The target, dihydrofolate reductase from Actinomycetaceae: MIWAQGHDRAIGREGGMAWHLPEDLAFFKRMTMGHPVIMGRRTWQSLGPTFQPLPGRKNIVLTRDGDFAAPGALVTASLDEAYKLARSDDADALVWIMGGAQIYEAGMALADGIVVTDVDIDVAGADAFAPMIPLDWETMDCAPDRGWHVADNGTRYRMTVYRRRRSGFDPGPLEAPELRAR

The starting 70-residue minibinder: MSAYEKLGTLLVFWLPEEIFRRANRTFYKIKRASGNPEEFKRGFLGPLEEAIKDLPEEQKSLIRKTFNSI

The site combined the target's helical stretch from Pro22 to Arg30 with loops carrying His20, Thr50 to Leu54, and Asp152 and Asn153. The binder's first helix offered mostly hydrophobic side chains: Thr9, Leu10, Phe13 and Trp14 gathered around the target's Phe51, while Val12 lay against Leu25 and Ala26. Its second helix was more polar, with Glu17 paired to the target's Arg30 and Asn24 hydrogen-bonded to Glu23 and Asp152. All structures and binding effects described here were predicted by computation, and none was measured in a laboratory. Every mutation was in the binder, and each step began from the running best.

Introduced into the starting binder, p.Glu5Asp and p.Val12Lys were a large setback for predicted binding. Glu5 had rested on the target's His20 and Val12 on Leu25 and Ala26, but the variant could not be placed reliably. A lysine on that nonpolar patch would be costly to bury, although the shorter acid at position 5 may also have contributed.

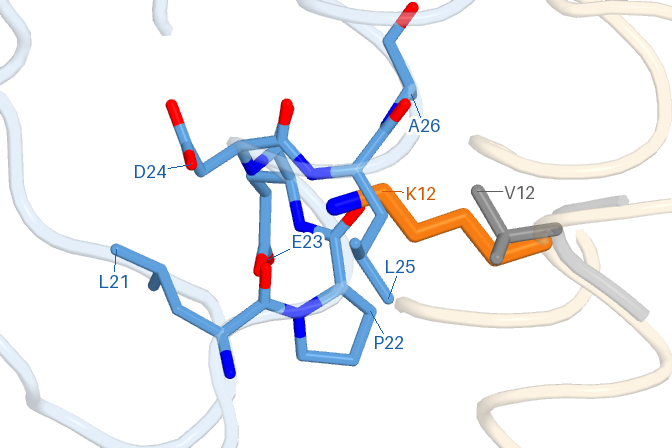
The p.Val12Lys variant laid onto the earlier pose, with the old side chain gray, the new one orange and the target's Leu21 to Ala26 blue. Dashes in these pictures mark polar contacts in a single prediction; a bond that most other predictions lack is treated as absent in the text.

When p.Lys6Met and p.Leu62Phe were made, modelled binding was better. Lys6 in the first helix had found no lasting partner, whereas methionine packed against the target's Phe51. In the fourth helix, Leu62 had only grazed the target's Thr50, and phenylalanine settled against it. The binder's Val12 also picked up Pro22. Both mutations plausibly extended the hydrophobic contact surface, and they entered the running best together.

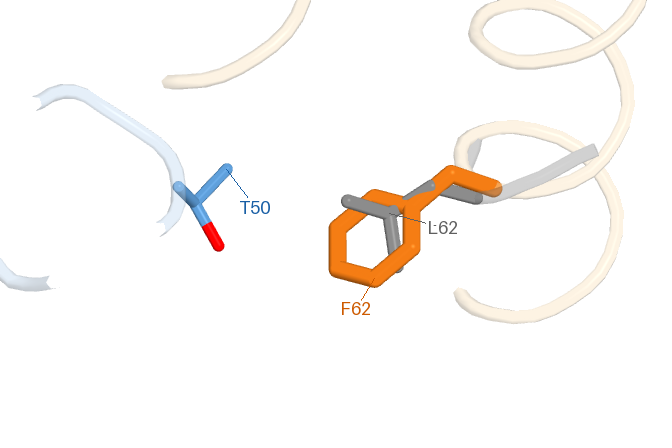
Position 62 with p.Leu62Phe, beside the target's Thr50.

The predicted effect of p.Leu15Phe with p.Arg21Glu was much weaker binding, and no dependable complex emerged. Leu15, in the loop after the first helix, had hydrogen-bonded through its backbone to the target's Lys29. Arg21 had touched the target's Glu23 and Leu179 while sitting near the like charge of Arg30. Reversing that charge might have traded one repulsion for another with Glu23, or the aromatic ring might have distorted the loop.

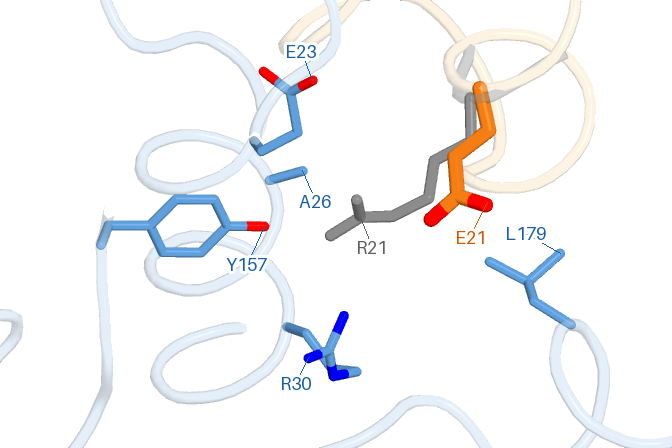
The p.Arg21Glu mutation among the target's Glu23, Ala26, Arg30, Tyr157 and Leu179.

Predicted binding under p.Phe67Leu was improved, and the mutation was kept. Neither residue at this fourth-helix position made steady contact with the target. Elsewhere, the binder's Glu17 stopped packing against Arg30, though their salt bridge survived, and Arg21 left Leu179. These contacts did not explain the gain, which may have come from the binder's internal packing.

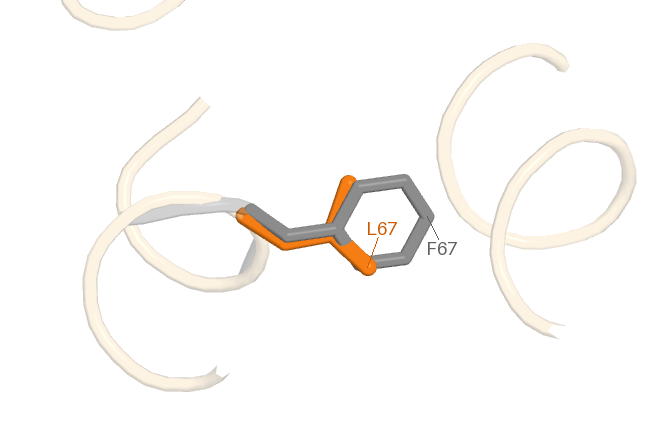
The p.Phe67Leu mutation, with no target residue near enough to draw.

The next mutation, p.Leu10Phe, was predicted to impair binding severely. Leu10 had packed on the target's Phe51, and the ring reached both Phe51 and Thr50. The binder's Trp14 gained contact with Phe51 too, but Met6 and Phe62 lost their holds on that loop. The larger residue seemed to displace its neighbours, and the running best retained leucine.

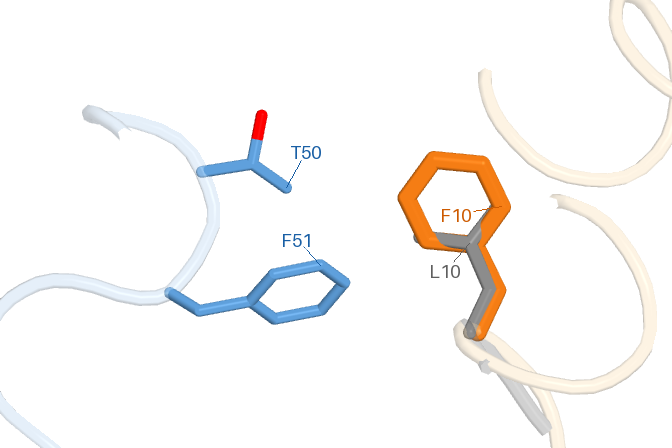
The p.Leu10Phe mutation against the target's Thr50 and Phe51.

The p.Asn24His substitution sharply reduced computed affinity. From the second helix, Asn24 had hydrogen-bonded to both Glu23 and Asp152 of the target. Histidine kept the bond to Asp152 and packed against that residue and Pro22, but gave up Glu23. The compact amide apparently bridged the two acids in a way the ring could not.

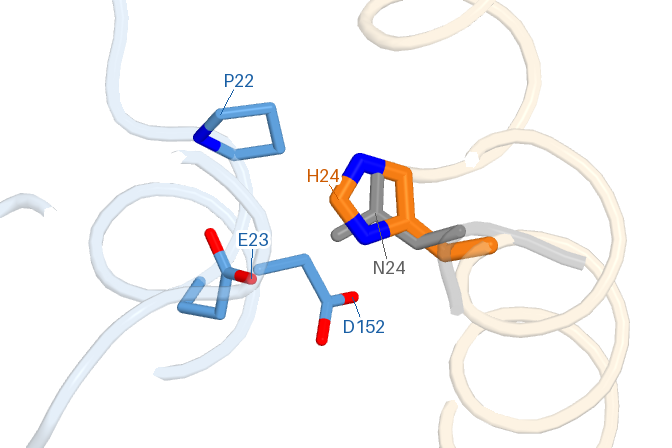
The p.Asn24His mutation near the target's Pro22, Glu23 and Asp152.

Introduced on its own, p.Val12Gly was a major setback for modelled binding, leaving no credible pose. Val12 had covered the target's Pro22, Leu25 and Ala26, with its backbone bonded to Lys29. Glycine has no side chain to fill that space and tends to loosen helices, so both the packing and the backbone geometry may have suffered.

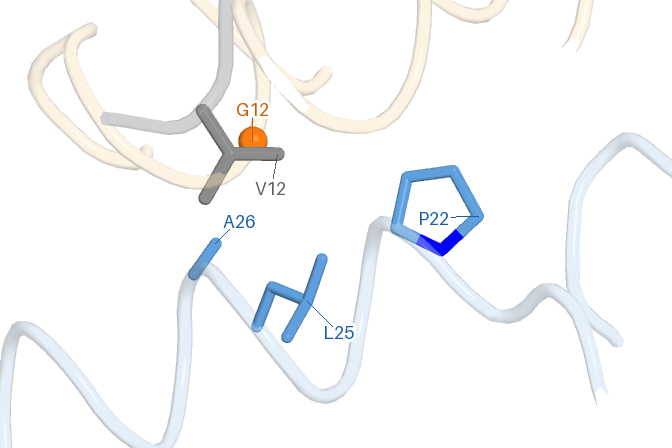
The p.Val12Gly mutation facing the target's Pro22, Leu25 and Ala26.

With p.Ser2Asn and p.Trp14Phe, binding was expected to be better, and both were carried forward. Position 2, near the amino terminus, had no steady target contact in either form. Trp14 had leaned on the target's Thr50, a contact the smaller phenylalanine did not maintain, while the binder's Phe13 shifted from Leu54 to Pro55. A better seating of the first helix was possible, but the contacts gave no clear reason for the gain.

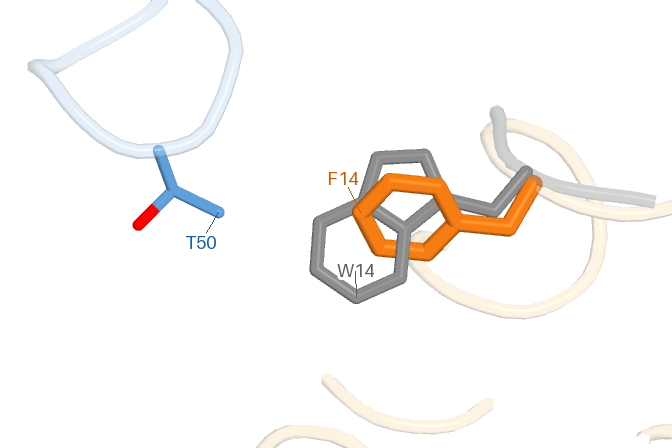
The p.Trp14Phe mutation and the target's Thr50.

The computed effect of p.Glu5Asn with p.Phe13Trp was weaker binding. Asn5 still lay on the target's His20. Phe13 had packed against Phe51 and Pro55; tryptophan exchanged Pro55 for Leu25, Phe28, Lys29 and Leu54, keeping Phe51 and the backbone bond to Lys29. Broader contact was therefore not enough. The indole may have been too bulky, or the lost charge at position 5 may have mattered.

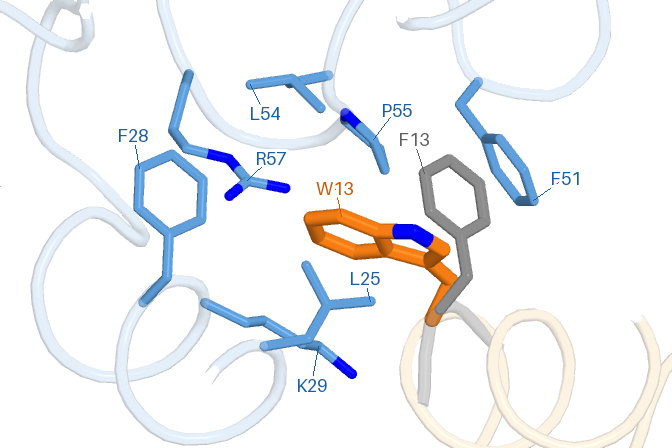
The p.Phe13Trp mutation among the target's Leu25, Phe28, Lys29, Phe51, Leu54, Pro55 and Arg57.

Computed binding under p.Val12Tyr and p.Glu18His was badly impaired, with no trustworthy placement of the binder. Glu18, in the second helix, had merely brushed the target's Glu178, whereas Val12 had sat directly on the helix carrying Leu25 and Ala26. Crowding by tyrosine was thus the likelier cause, though the pair was not separated.

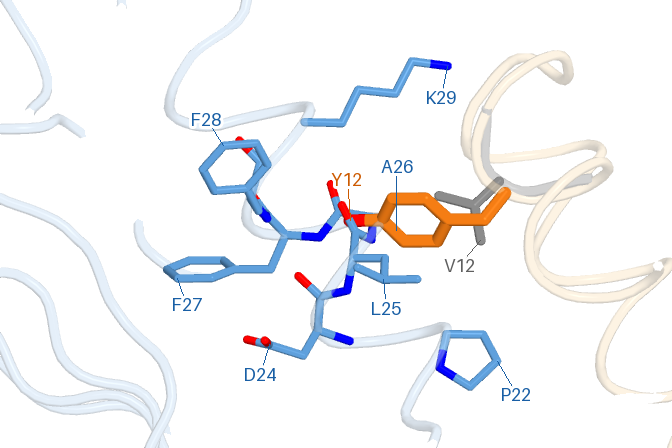
The p.Val12Tyr variant laid onto the earlier pose, with the target's Pro22 and Asp24 to Lys29.

Together, p.Arg25His and p.Arg32Lys made little difference to predicted binding, and neither was adopted. His25 kept the arginine's packing and backbone bond to the target's Asp152, and added another hydrogen bond to it. Lys32 lost the bond that Arg32 had made to the backbone of Asp152, while the binder's Glu17 packed on Arg30 again. Gains and losses may have cancelled, or these contacts may have counted for little.

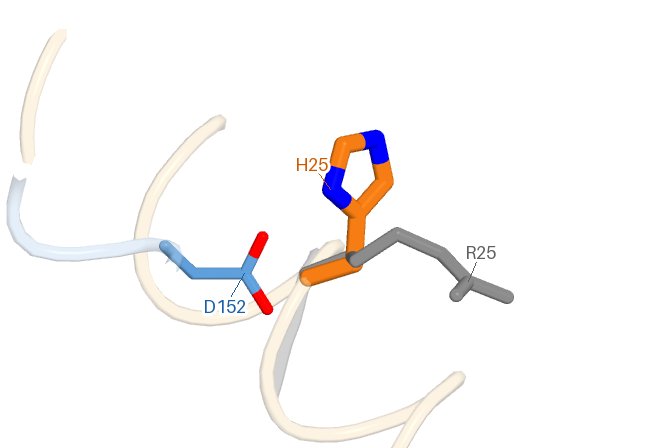
The p.Arg25His mutation beside the target's Asp152.

The substitutions p.Thr9Ile and p.Asn24Arg greatly reduced predicted affinity. Isoleucine added the target's His20, Pro22 and Leu25 to threonine's contact with Phe51, and arginine turned the hydrogen bonds to Glu23 and Asp152 into salt bridges. Yet although the binder's Phe13 regained Leu54, Met6 lost Phe51, and both Val12 and Phe20 lost Pro22. One or both larger side chains may have levered the helices out of position.

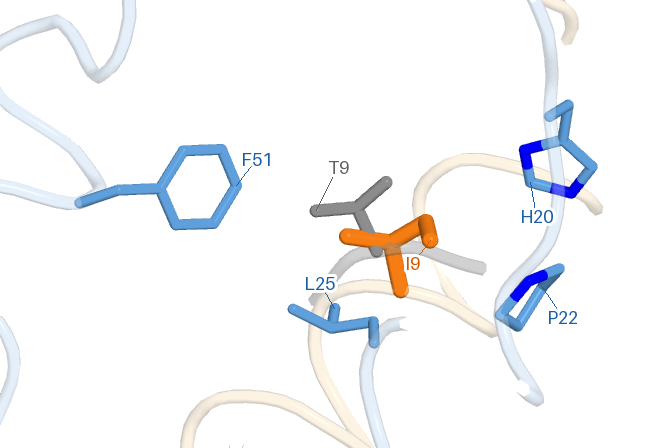
The p.Thr9Ile mutation among the target's His20, Pro22, Leu25 and Phe51.

Introduced into the running best, p.Val12Pro and p.Glu17Ser were a severe setback for predicted binding, and the complex became uncertain. Proline could have kinked the first helix just where its backbone met the target's Lys29. Serine, meanwhile, lacked the charge and reach with which Glu17 had lain over Ala26 and paired with Arg30. Either could have accounted for the loss.

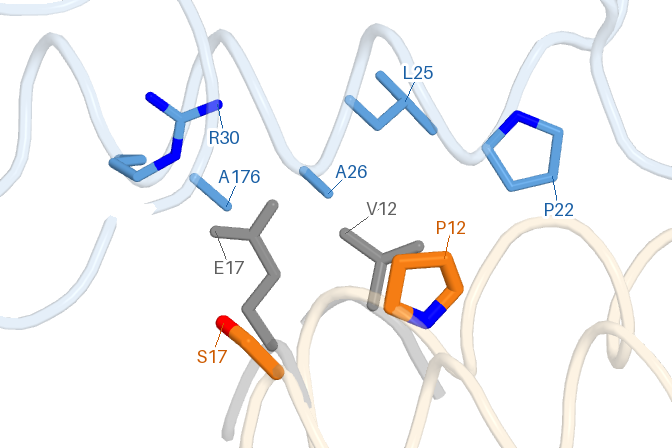
The p.Val12Pro and p.Glu17Ser variant laid onto the earlier pose, near the target's Pro22, Leu25, Ala26, Arg30 and Ala176.

When p.Phe13Ile was made, binding was expected to be poorer. Isoleucine preserved the backbone bond to the target's Lys29 and the packing on Phe51, but lost Pro55, and a new contact between the binder's Glu18 and the target's Glu178 did not compensate. Taken with the tryptophan variant, this suggested that a phenyl ring had about the right size and shape here.

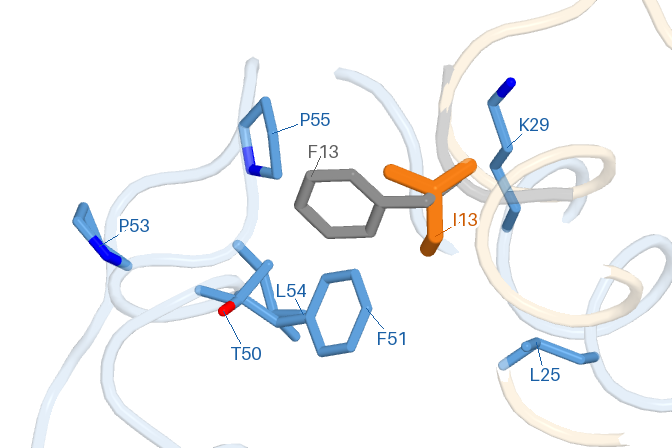
The p.Phe13Ile mutation with the target's Leu25, Lys29, Thr50, Phe51 and Pro53 to Pro55.

The predicted effect of p.Val12Phe with p.Asn24Leu was far weaker binding, with no convincing pose. Phenylalanine kept position 12 hydrophobic but brought much more bulk to the target's Leu25 and Ala26. Leucine, though close to asparagine in size, could not hydrogen-bond to Glu23 or Asp152 through its side chain. Both positions had already proved sensitive on their own, so neither could be singled out.

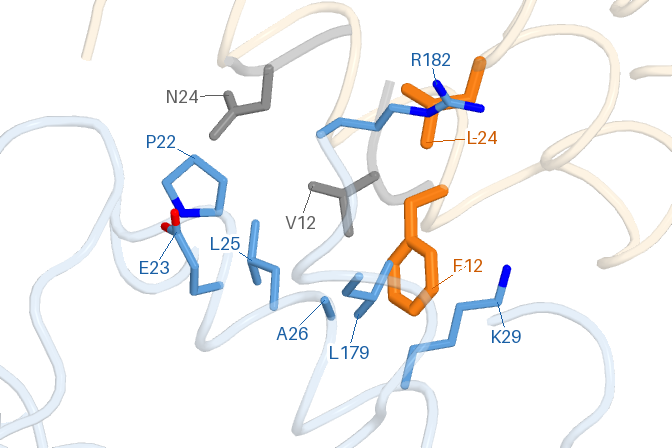
The p.Val12Phe and p.Asn24Leu mutations near the target's Pro22, Glu23, Leu25, Ala26, Lys29, Leu179 and Arg182.

Modelled binding under p.Glu17Phe and p.Phe20Met was heavily impaired, and the binder's position could not be established. Phenylalanine at 17 removed the acidic partner of the target's Arg30, while flexible methionine replaced the ring that had covered Pro22 and Ala26. The second helix may have lost its grip through either change.

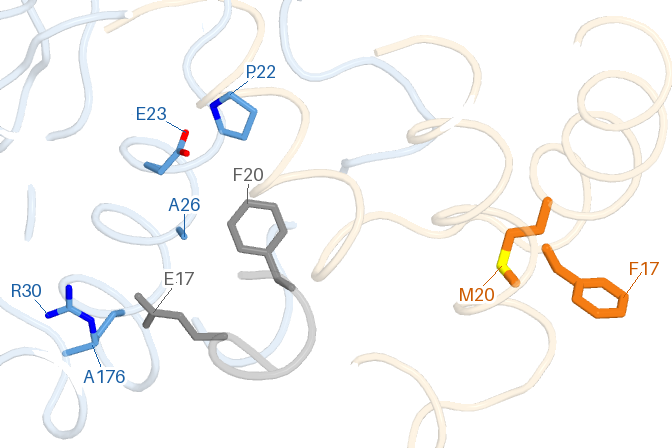
The p.Glu17Phe and p.Phe20Met variant laid onto the earlier pose, with the target's Pro22, Glu23, Ala26, Arg30 and Ala176.

The pair p.Thr9Val and p.Leu15Glu was expected to impair binding greatly, giving no reliable complex. Thr9 had packed on the target's Phe51, and valine would keep its shape but drop its hydroxyl. Leu15 had bonded to Lys29 through its backbone, which glutamate could in principle also do. The leucine side chain may have been needed to hold the loop in shape, but the contacts did not settle this.

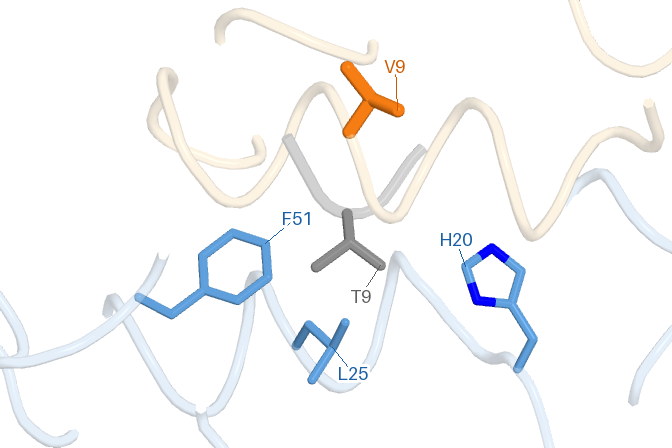
The p.Thr9Val variant laid onto the earlier pose, near the target's His20, Leu25 and Phe51.

The best design overall carried p.Ser2Asn, p.Lys6Met, p.Trp14Phe, p.Leu62Phe and p.Phe67Leu. It was predicted to bind far better than the starting binder, with a confidently modelled interface.

Its sequence: MNAYEMLGTLLVFFLPEEIFRRANRTFYKIKRASGNPEEFKRGFLGPLEEAIKDLPEEQKSFIRKTLNSI

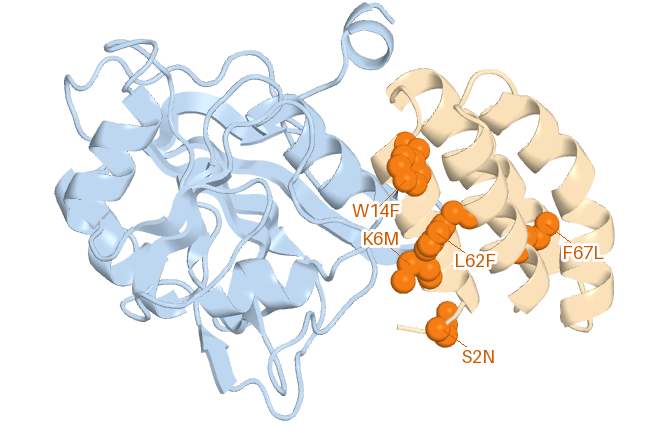
The final complex, with the target pale blue, the binder pale orange and the side chains that differ from the start as orange spheres.

Against this target, the predictions favored a closely fitted hydrophobic first helix: a compact valine at binder position 12 on the target's Pro22, Leu25 and Ala26, leucine at 10 on Phe51, and phenylalanine at 13 spanning Phe51 and Pro55. The backbone at 12, 13 and 15 stayed bonded to the target's Lys29. In the second helix, they favored asparagine at 24 between Glu23 and Asp152. Support for Thr9, Leu15, the acid at 17 facing Arg30 and the ring at 20 over Pro22 was less direct, since these were changed only in pairs, while positions 25 and 32 jointly tolerated similar residues.

The predicted gains came at the margins, from hydrophobic residues at 6 and 62 reaching the target's Phe51 and Thr50, and from variants with smaller side chains at 14 and 67. The predictions disfavored stripping the side chain from position 12, and every variant that put charge, proline or a ring there also fared badly. They likewise disfavored variants with extra bulk at 9, 10, 13 or 24, even where it brought new contacts.